The target is the molybdopterin synthase sulfur carrier subunit from Endopterygota, a small protein that supplies sulfur for molybdenum cofactor synthesis.

Target sequence: MECQVRVLLFAKAREIAGVADDLVEIPRRIHPGELIEIIVQKYRLEDIKDNFILAVNQEFVGGSEALELKDNDEIAVIPPLSGGIYS

The binder is a nanobody (VHH) with this starting sequence: QVQLVESGGGMVQPGGSLRLSCAASGFTFSNYFMSWVRRAPGKGPEWVSVIARPRDIASYADSVEGRFTISRDNAKNTLYLQMNSLKPEDTALYYCARYGPGLDEDDRDYWGQGTQVTVSS

This is the structural model for those sequences.
């Protein structure tokens, strides 16, 4: 069963995706690796896929335990700020 | 106008500690993910740590985990980095960074001018 979540894209992820946020249908029960693959495929993030971290409702995703998502959950895609420093 | 002003850097011997501060102004601080990024001599920028918007929930680069602690005080609009057990490889210019977008739709990323940390005997 799927739910509708809000995906926030930061820094290089925003640049590649062309949007800062999006509404996406995701399976309610999903392993972190599967969630990463859905996000990478949807936003064409293959070049940075090993260099971003995810947060679900402001908790950083670690380990391999399945996530339990709900409608209106927030998923943040956070790559390192490794490009030029804006001044 | 968005400003991020880092302070607290300095020279310290290996094994020592420093606490960095970043004073933020010109935006609603609590709406943004914040981070510390460093640039070592001869290397490009490396993120050090990131902290979530409303809470002290954080992630760290492997090289600093267990030694550094990021924190924020949303009432004082201040980001902190407590650095313990410092090593020569921690020598770098440390920047406070704000990720866009925030809850108020400003999608720009901002950095301060940095504060120098030098670890040598």
């Amino acid at each position: 069963m799927e739910c509708q979540v809000r995906v926030l894209l930061f820094a290089k992820a925003r640049e590649i995706a062309g949007v800062a946020d999006d509404l996406v249908e995701i399976p309610r029960r999903i392993h972190p690796g599967e969630l990463i693959e859905i996000i990478v495929q949807k936003y064409r993030l293959e070049d940075i896929k090993d260099n971003f971290i995810l947060a679900v409702n402001q908790e950083f995703v670690g380990g391999s335990e399945a996530l339990e998502l709900k409608d209106n959950d927030e998923i943040a895609v956070i790559p390192p700020l490794s490009g030029g420093i804006y001044s | 106008q968005v400003q991020l002003v880092e302070s607290g850097g300095g020279m310290v011997q290996p094994g020592g500690s420093l606490r960095l501060s970043c004073a933020a102004s010109g935006f609603t601080f609590s709406n943004y993910f914040m981070s510390w990024v460093r640039r070592a001599p001869g290397k490009g920028p490396e993120w050090v740590s990131v902290i979530a918007r409303p809470r002290d929930i954080a992630s760290y680069a492997d090289s600093v985990e267990g030694r550094f602690t990021i924190s924020r005080d949303n009432a004082k609009n201040t980001l902190y980095l407590q650095m313990n057990s410092l090593k020569p490889e921690d020598t770098a210019l440390y920047y406070c960074a704000r990720y866009g977008p925030g809850l108020d739709e400003d999608d720009r990323d901002y950095w301060g001018q940095g504060t120098q940390v030098t670890v040598s005997s």

Residues are numbered sequentially along each chain, without an antibody scheme. The site on the target is a largely hydrophobic sheet face that includes L8, F10, I53, A55, A76 and I78. Around it lie E74, the helix residue R14, a loop from N57 to F60, and a tail carrying P80, L81, I85 and Y86.

All structures here are predicted, and every change in binding is computed from them rather than measured. Each round edits the template, meaning the best design so far.

## Round 1: R55K and D107P

The binder's R55, in CDR2, has no stable contact with the target, while D107, in CDR3, makes a backbone hydrogen bond to the target's R14. Together the edits are predicted to be tolerated, with binding about level. K55 finds no lasting partner and P107 keeps the bond, which may be why little changes. The starting design remains the template.

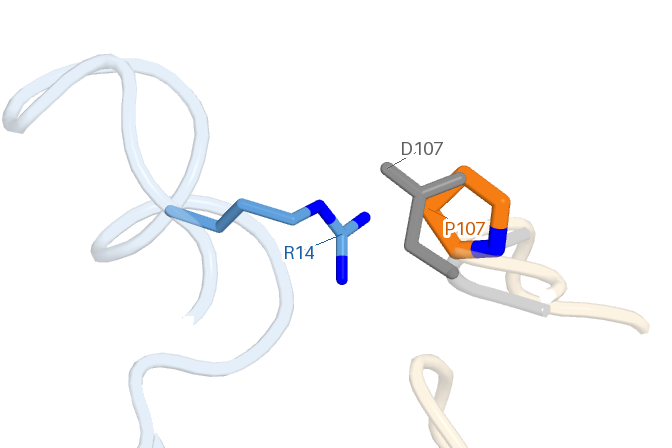
D107P beside the target's R14, with the old side chain in gray, the new one in orange and target residues in blue. Only one of the repeated predictions is pictured each time, with dashes for its possible hydrogen bonds; the text counts only contacts that most of the models share.

## Round 2: R55K and I57S

R55K is now paired with an edit to its CDR2 neighbor I57, which rests on the target's E59 and F60. Computed binding goes up. S57 stays against E59 and hydrogen bonds to the F60 backbone, while K55 meets Q58 and forms a salt bridge with E59. A small polar residue may let CDR2 settle against this loop, though neither edit is tested alone. Both enter the template.

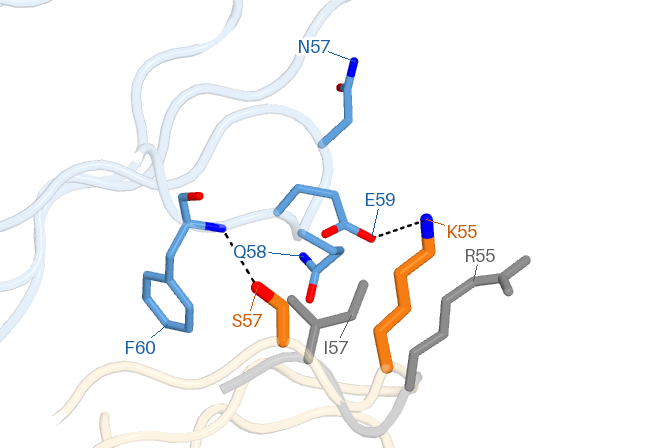
I57S and R55K alongside the target's N57, Q58, E59 and F60.

## Round 3: S57Y

Tyrosine replaces the binder's new S57, which touches the target's E59 and bonds to the F60 backbone. The result is a large predicted loss. No reliable bound arrangement emerges, so the reason is an inference: the ring is probably too large to put its hydroxyl where serine's sits. S57 stays.

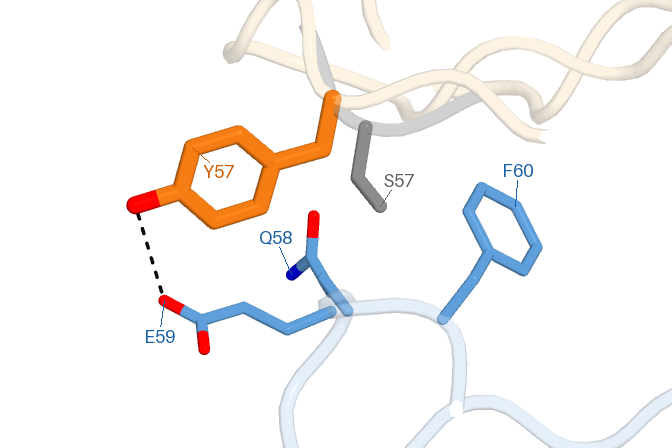
S57Y near the target's Q58, E59 and F60.

## Round 4: Y99L

In CDR3, Y99 lies against the target's F10, A11, I78 and L81 and hydrogen bonds to the backbone of P79 and L81. The edit is expected to enhance affinity greatly. L99 touches only F10, but the binder's W47 and V50 now reach the target's I53, and P101 reaches L8. Some packing on the target's F60, L81 and I85 is lost elsewhere. The smaller side chain may let the binder seat better on the hydrophobic sheet. L99 is carried forward.

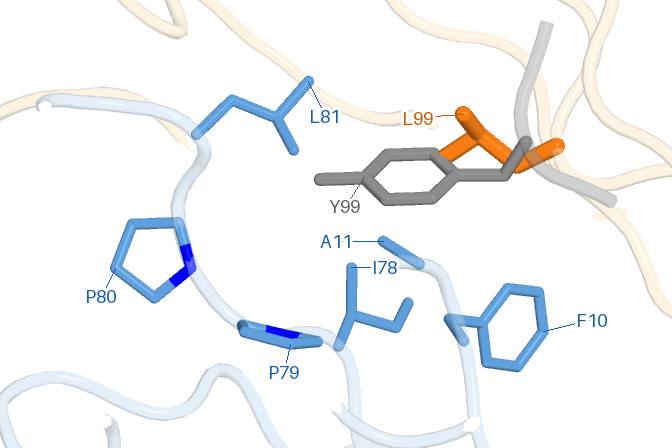
Y99L among the target's F10, A11, I78, P79, P80 and L81.

## Round 5: I51L and G100R

I51, in CDR2, only grazes the target's F60, and G100, in CDR3, makes a backbone hydrogen bond to the target's R14. This pair is predicted to be severely damaging, and the binder cannot be placed with confidence. Arginine could crowd the interface and repel R14, but its effect cannot be separated from that of I51L. Neither edit is kept.

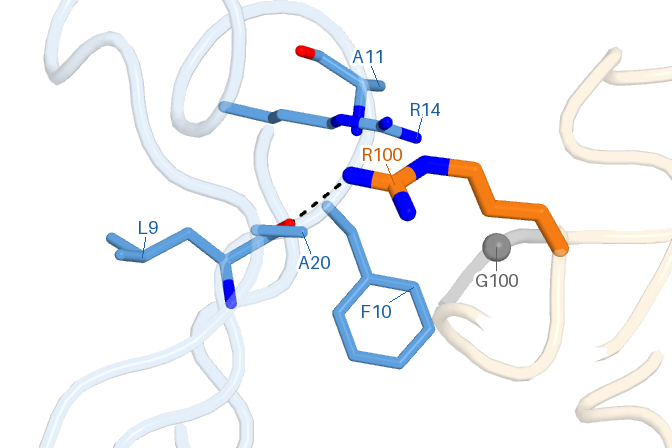
G100R with the target's F10, R14, A20 and nearby residues.

## Round 6: L99I and D109E

Within CDR3, L99 contacts the target's F10 and D109 forms a salt bridge with the target's R14. Computed binding goes down sharply. The binder shifts: I99 sits on I78 instead, E109 loses the bridge and merely brushes A11, and the binder's F33 leaves F10 and A76. Altered branching or a longer acid may upset the fit even with the chemistry conserved, and either edit could be responsible. The template is unchanged.

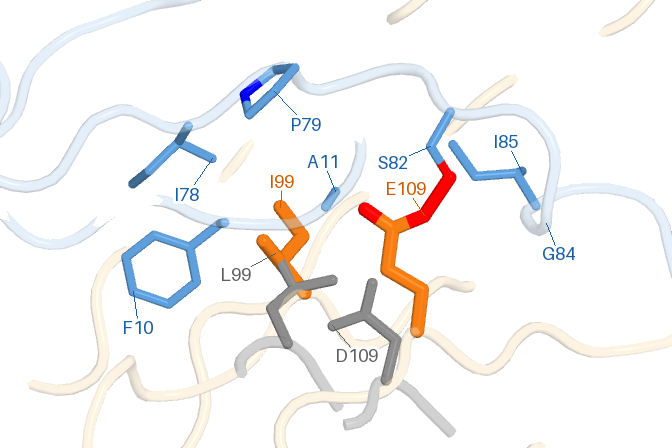
D109E and L99I with target residues including F10, A11, I78 and I85.

## Round 7: D107P

In the current template, the binder's D107 leans on the target's R14 and A20 as well as making its backbone bond to R14. Proline is expected to reduce affinity. The bond survives but the packing does not, and the binder's V50 and S57 lose contact with I53 and E59, respectively. The same edit was tolerated alongside R55K in round 1, perhaps because D107 then had no such packing to lose. D107 is retained.

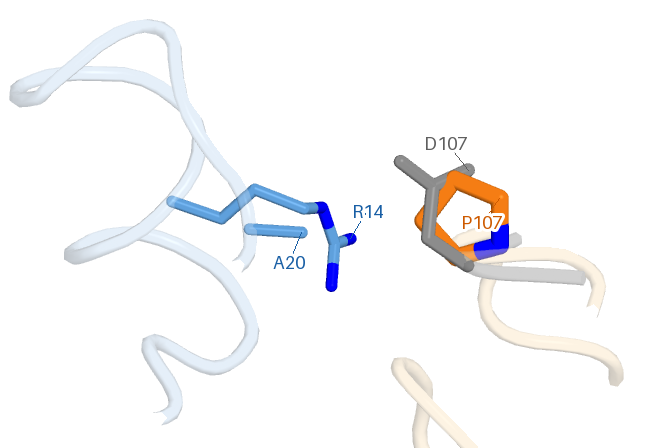
D107P next to the target's R14 and A20.

## Round 8: I51L and G100D

The binder's I51, at the fringe of the target's F60, again becomes leucine, while G100, backbone-bonded to the target's R14, becomes aspartate. A heavy predicted loss follows, with no dependable model of the complex. Opposite charges at position 100 fare alike, which suggests a problem of space or backbone shape, although I51L is present both times. The template stands.

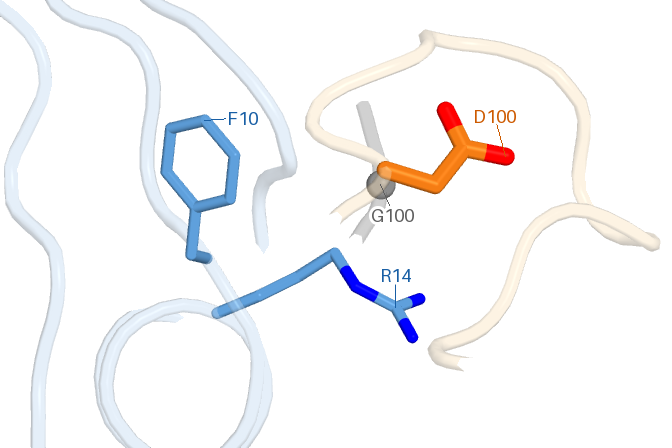
G100D beside the target's F10 and R14.

## Round 9: F33Y and P101S

F33, in CDR1, touches the target's F10, Q58, F60, A76 and I78, and P101, in CDR3, covers L8, F10 and A20. The edits are predicted to diminish binding substantially. Y33 keeps most of its partners, trading Q58 for A55, but S101 holds only F10. The binder's R53 also lets go of Q58, and V50 of I53. Lost proline packing is a plausible cause, though the added ring hydroxyl may contribute. Both edits are dropped.

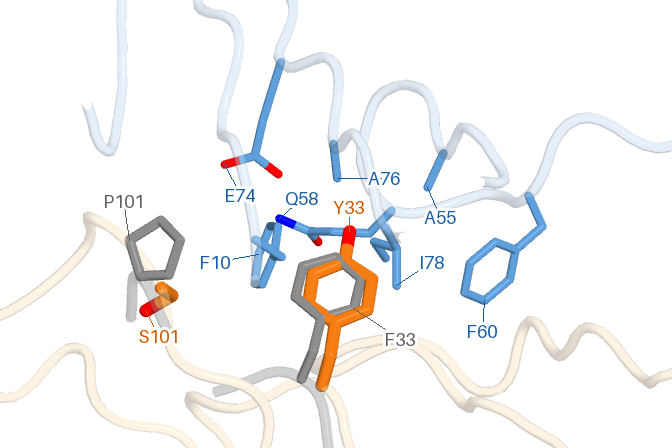
F33Y and P101S with target residues including F10, A55, F60, A76 and I78.

## Round 10: D107N

This edit removes the charge from the binder's D107, which contacts the target's R14 and A20. Computed binding is essentially unchanged. N107 preserves the backbone bond to R14 and the packing on A20, so shape appears to matter more here than charge. The template keeps D107.

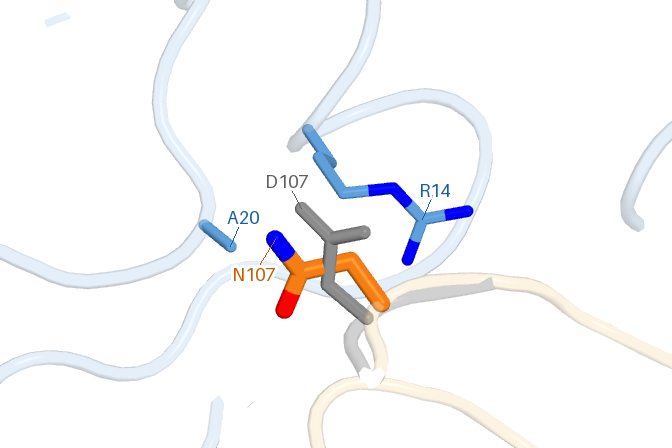
D107N with the target's R14 and A20.

## Round 11: G100W

The binder's G100, whose backbone bonds to the target's R14, is now edited alone. Tryptophan is predicted to be highly damaging. It lies against R14 and A20, but the backbone bonds to R14 from binder positions 100 and 107 both disappear, as does the bond from R53 to Q58. Glycine probably allows a close approach that added side-chain packing cannot replace, and it stays.

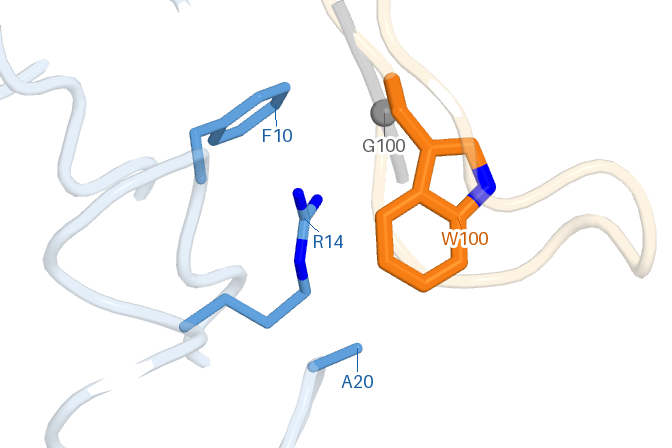
G100W near the target's F10, R14 and A20.

## Round 12: S57W

In CDR2, S57 sits against the target's E59 and F60 and bonds to the F60 backbone. Tryptophan is expected to reduce affinity steeply. The modelled placement is too uncertain to read contacts from, but the agreement with S57Y suggests there is no room for an aromatic ring. The edit is set aside.

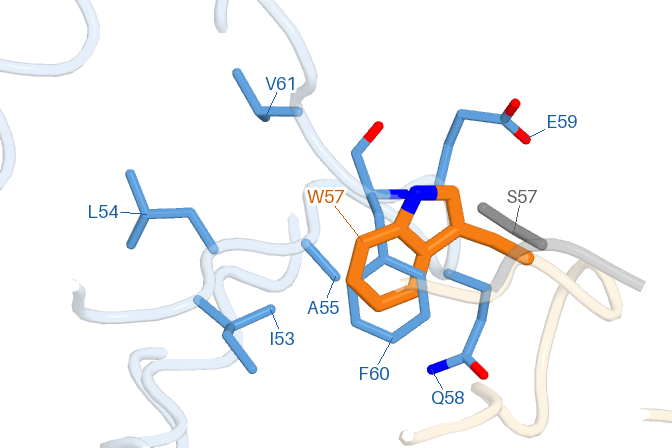
S57W laid onto the earlier design's pose, with target residues including I53, Q58, E59 and F60.

## Round 13: P54Q

P54, also in CDR2, rests on the target's Q58. Glutamine brings a predicted gain. Q54 makes a backbone hydrogen bond to Q58 and the binder's K55 adds packing on E59, while F33 loses touch with Q58. Replacing proline frees a backbone NH and relaxes the loop, which may matter more than the glutamine side chain itself. Q54 joins the template.

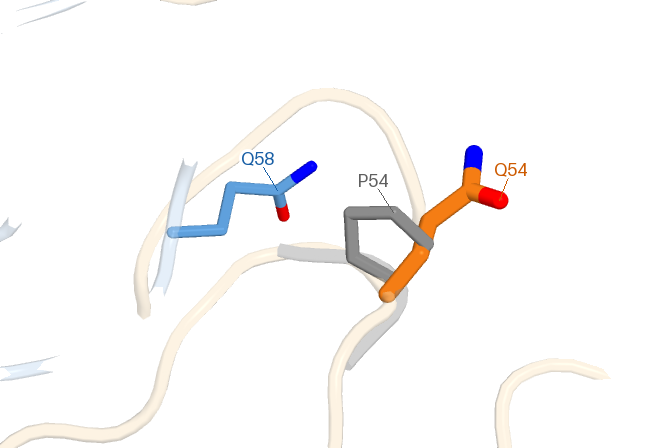
P54Q beside the target's Q58.

## Round 14: F33M

The binder's F33 now nestles among the target's F10, F60, A76 and I78. With methionine, computed binding goes down markedly. M33 loses A76 while keeping the others, a modest change for so large an effect. A flexible chain presumably fills this space less well than a flat ring. F33 remains.

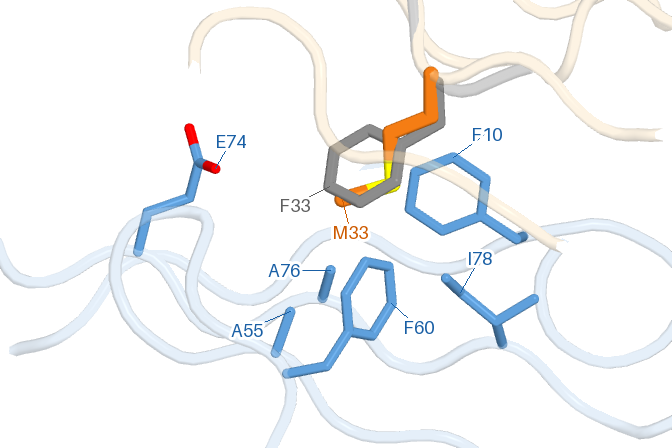
F33M among target residues including F10, F60, A76 and I78.

## Round 15: P101S

The binder's P101, which spans the target's L8, F10 and A20, changes this time without F33Y. The predicted loss is large. S101 touches only F10, and although the binder's L103 picks up L8, D107 leaves A20 and D109 loses its salt bridge to R14. Proline likely both supplies a hydrophobic surface and braces CDR3. This edit could account for round 9, leaving the effect of F33Y unresolved. P101 is kept.

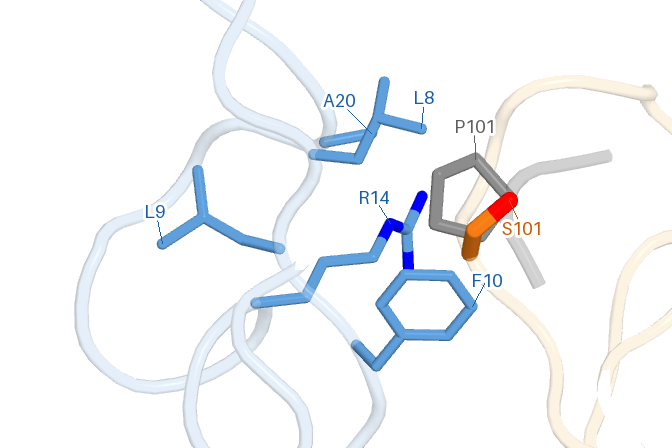
P101S with the target's L8, L9, F10, R14 and A20.

## Round 16: R53K

R53, in CDR2, contacts the target's Q58, makes a backbone bond to it, and forms a salt bridge with E74. Lysine is predicted to diminish binding. K53 keeps all these interactions, and only the binder's D107 loses packing on R14, so the contacts do not readily explain the result. The template retains R53.

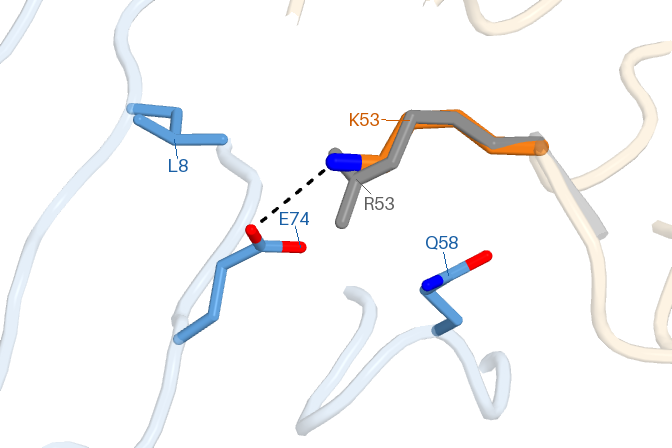
R53K near the target's L8, Q58 and E74.

## The final design

The best design overall is the template from round 13, carrying P54Q, R55K, I57S and Y99L. Its interface is confidently modelled, and it is predicted to bind far better than the starting design.

Final sequence: QVQLVESGGGMVQPGGSLRLSCAASGFTFSNYFMSWVRRAPGKGPEWVSVIARQKDSASYADSVEGRFTISRDNAKNTLYLQMNSLKPEDTALYYCARLGPGLDEDDRDYWGQGTQVTVSS

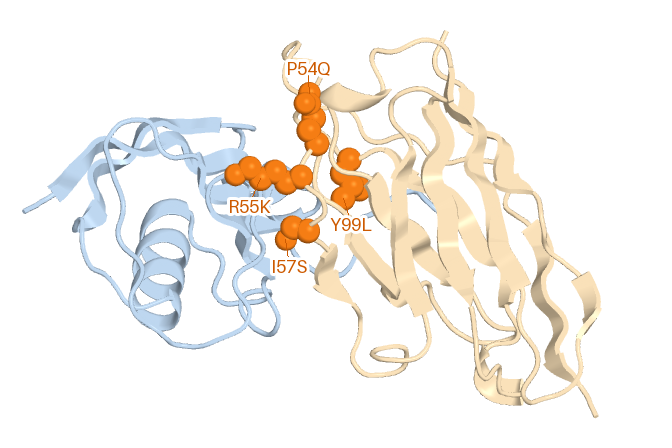
The whole final complex, with the target in pale blue, the binder in pale orange and side chains that differ from the start as orange spheres.

## What the target wants from a binder

On the target's hydrophobic sheet, the predictions favor closely fitted nonpolar side chains: the binder's F33 ring among F10, F60, A76 and I78, leucine over tyrosine at 99, and P101 across L8, F10 and A20. The binder's W47 and V50 cover I53, and P45, Y95 and W111 meet the tail at I85, though these positions are untested.

Along the target's N57 to F60 loop, they favor a polar CDR2, with a backbone free to hydrogen bond at 54 and with K55 and the small S57 together at E59. Arginine is preferred to lysine at binder position 53, opposite the target's E74. Around the target's R14, they favor keeping G100 and the D109 salt bridge, while binder position 107 accepts aspartate or asparagine.

The predictions argue against aromatic bulk at binder positions 57 and 100, methionine at 33, serine at 101 and, in the later template, proline at 107. They also disfavor L99I with D109E, and I51L with a charged residue at 100.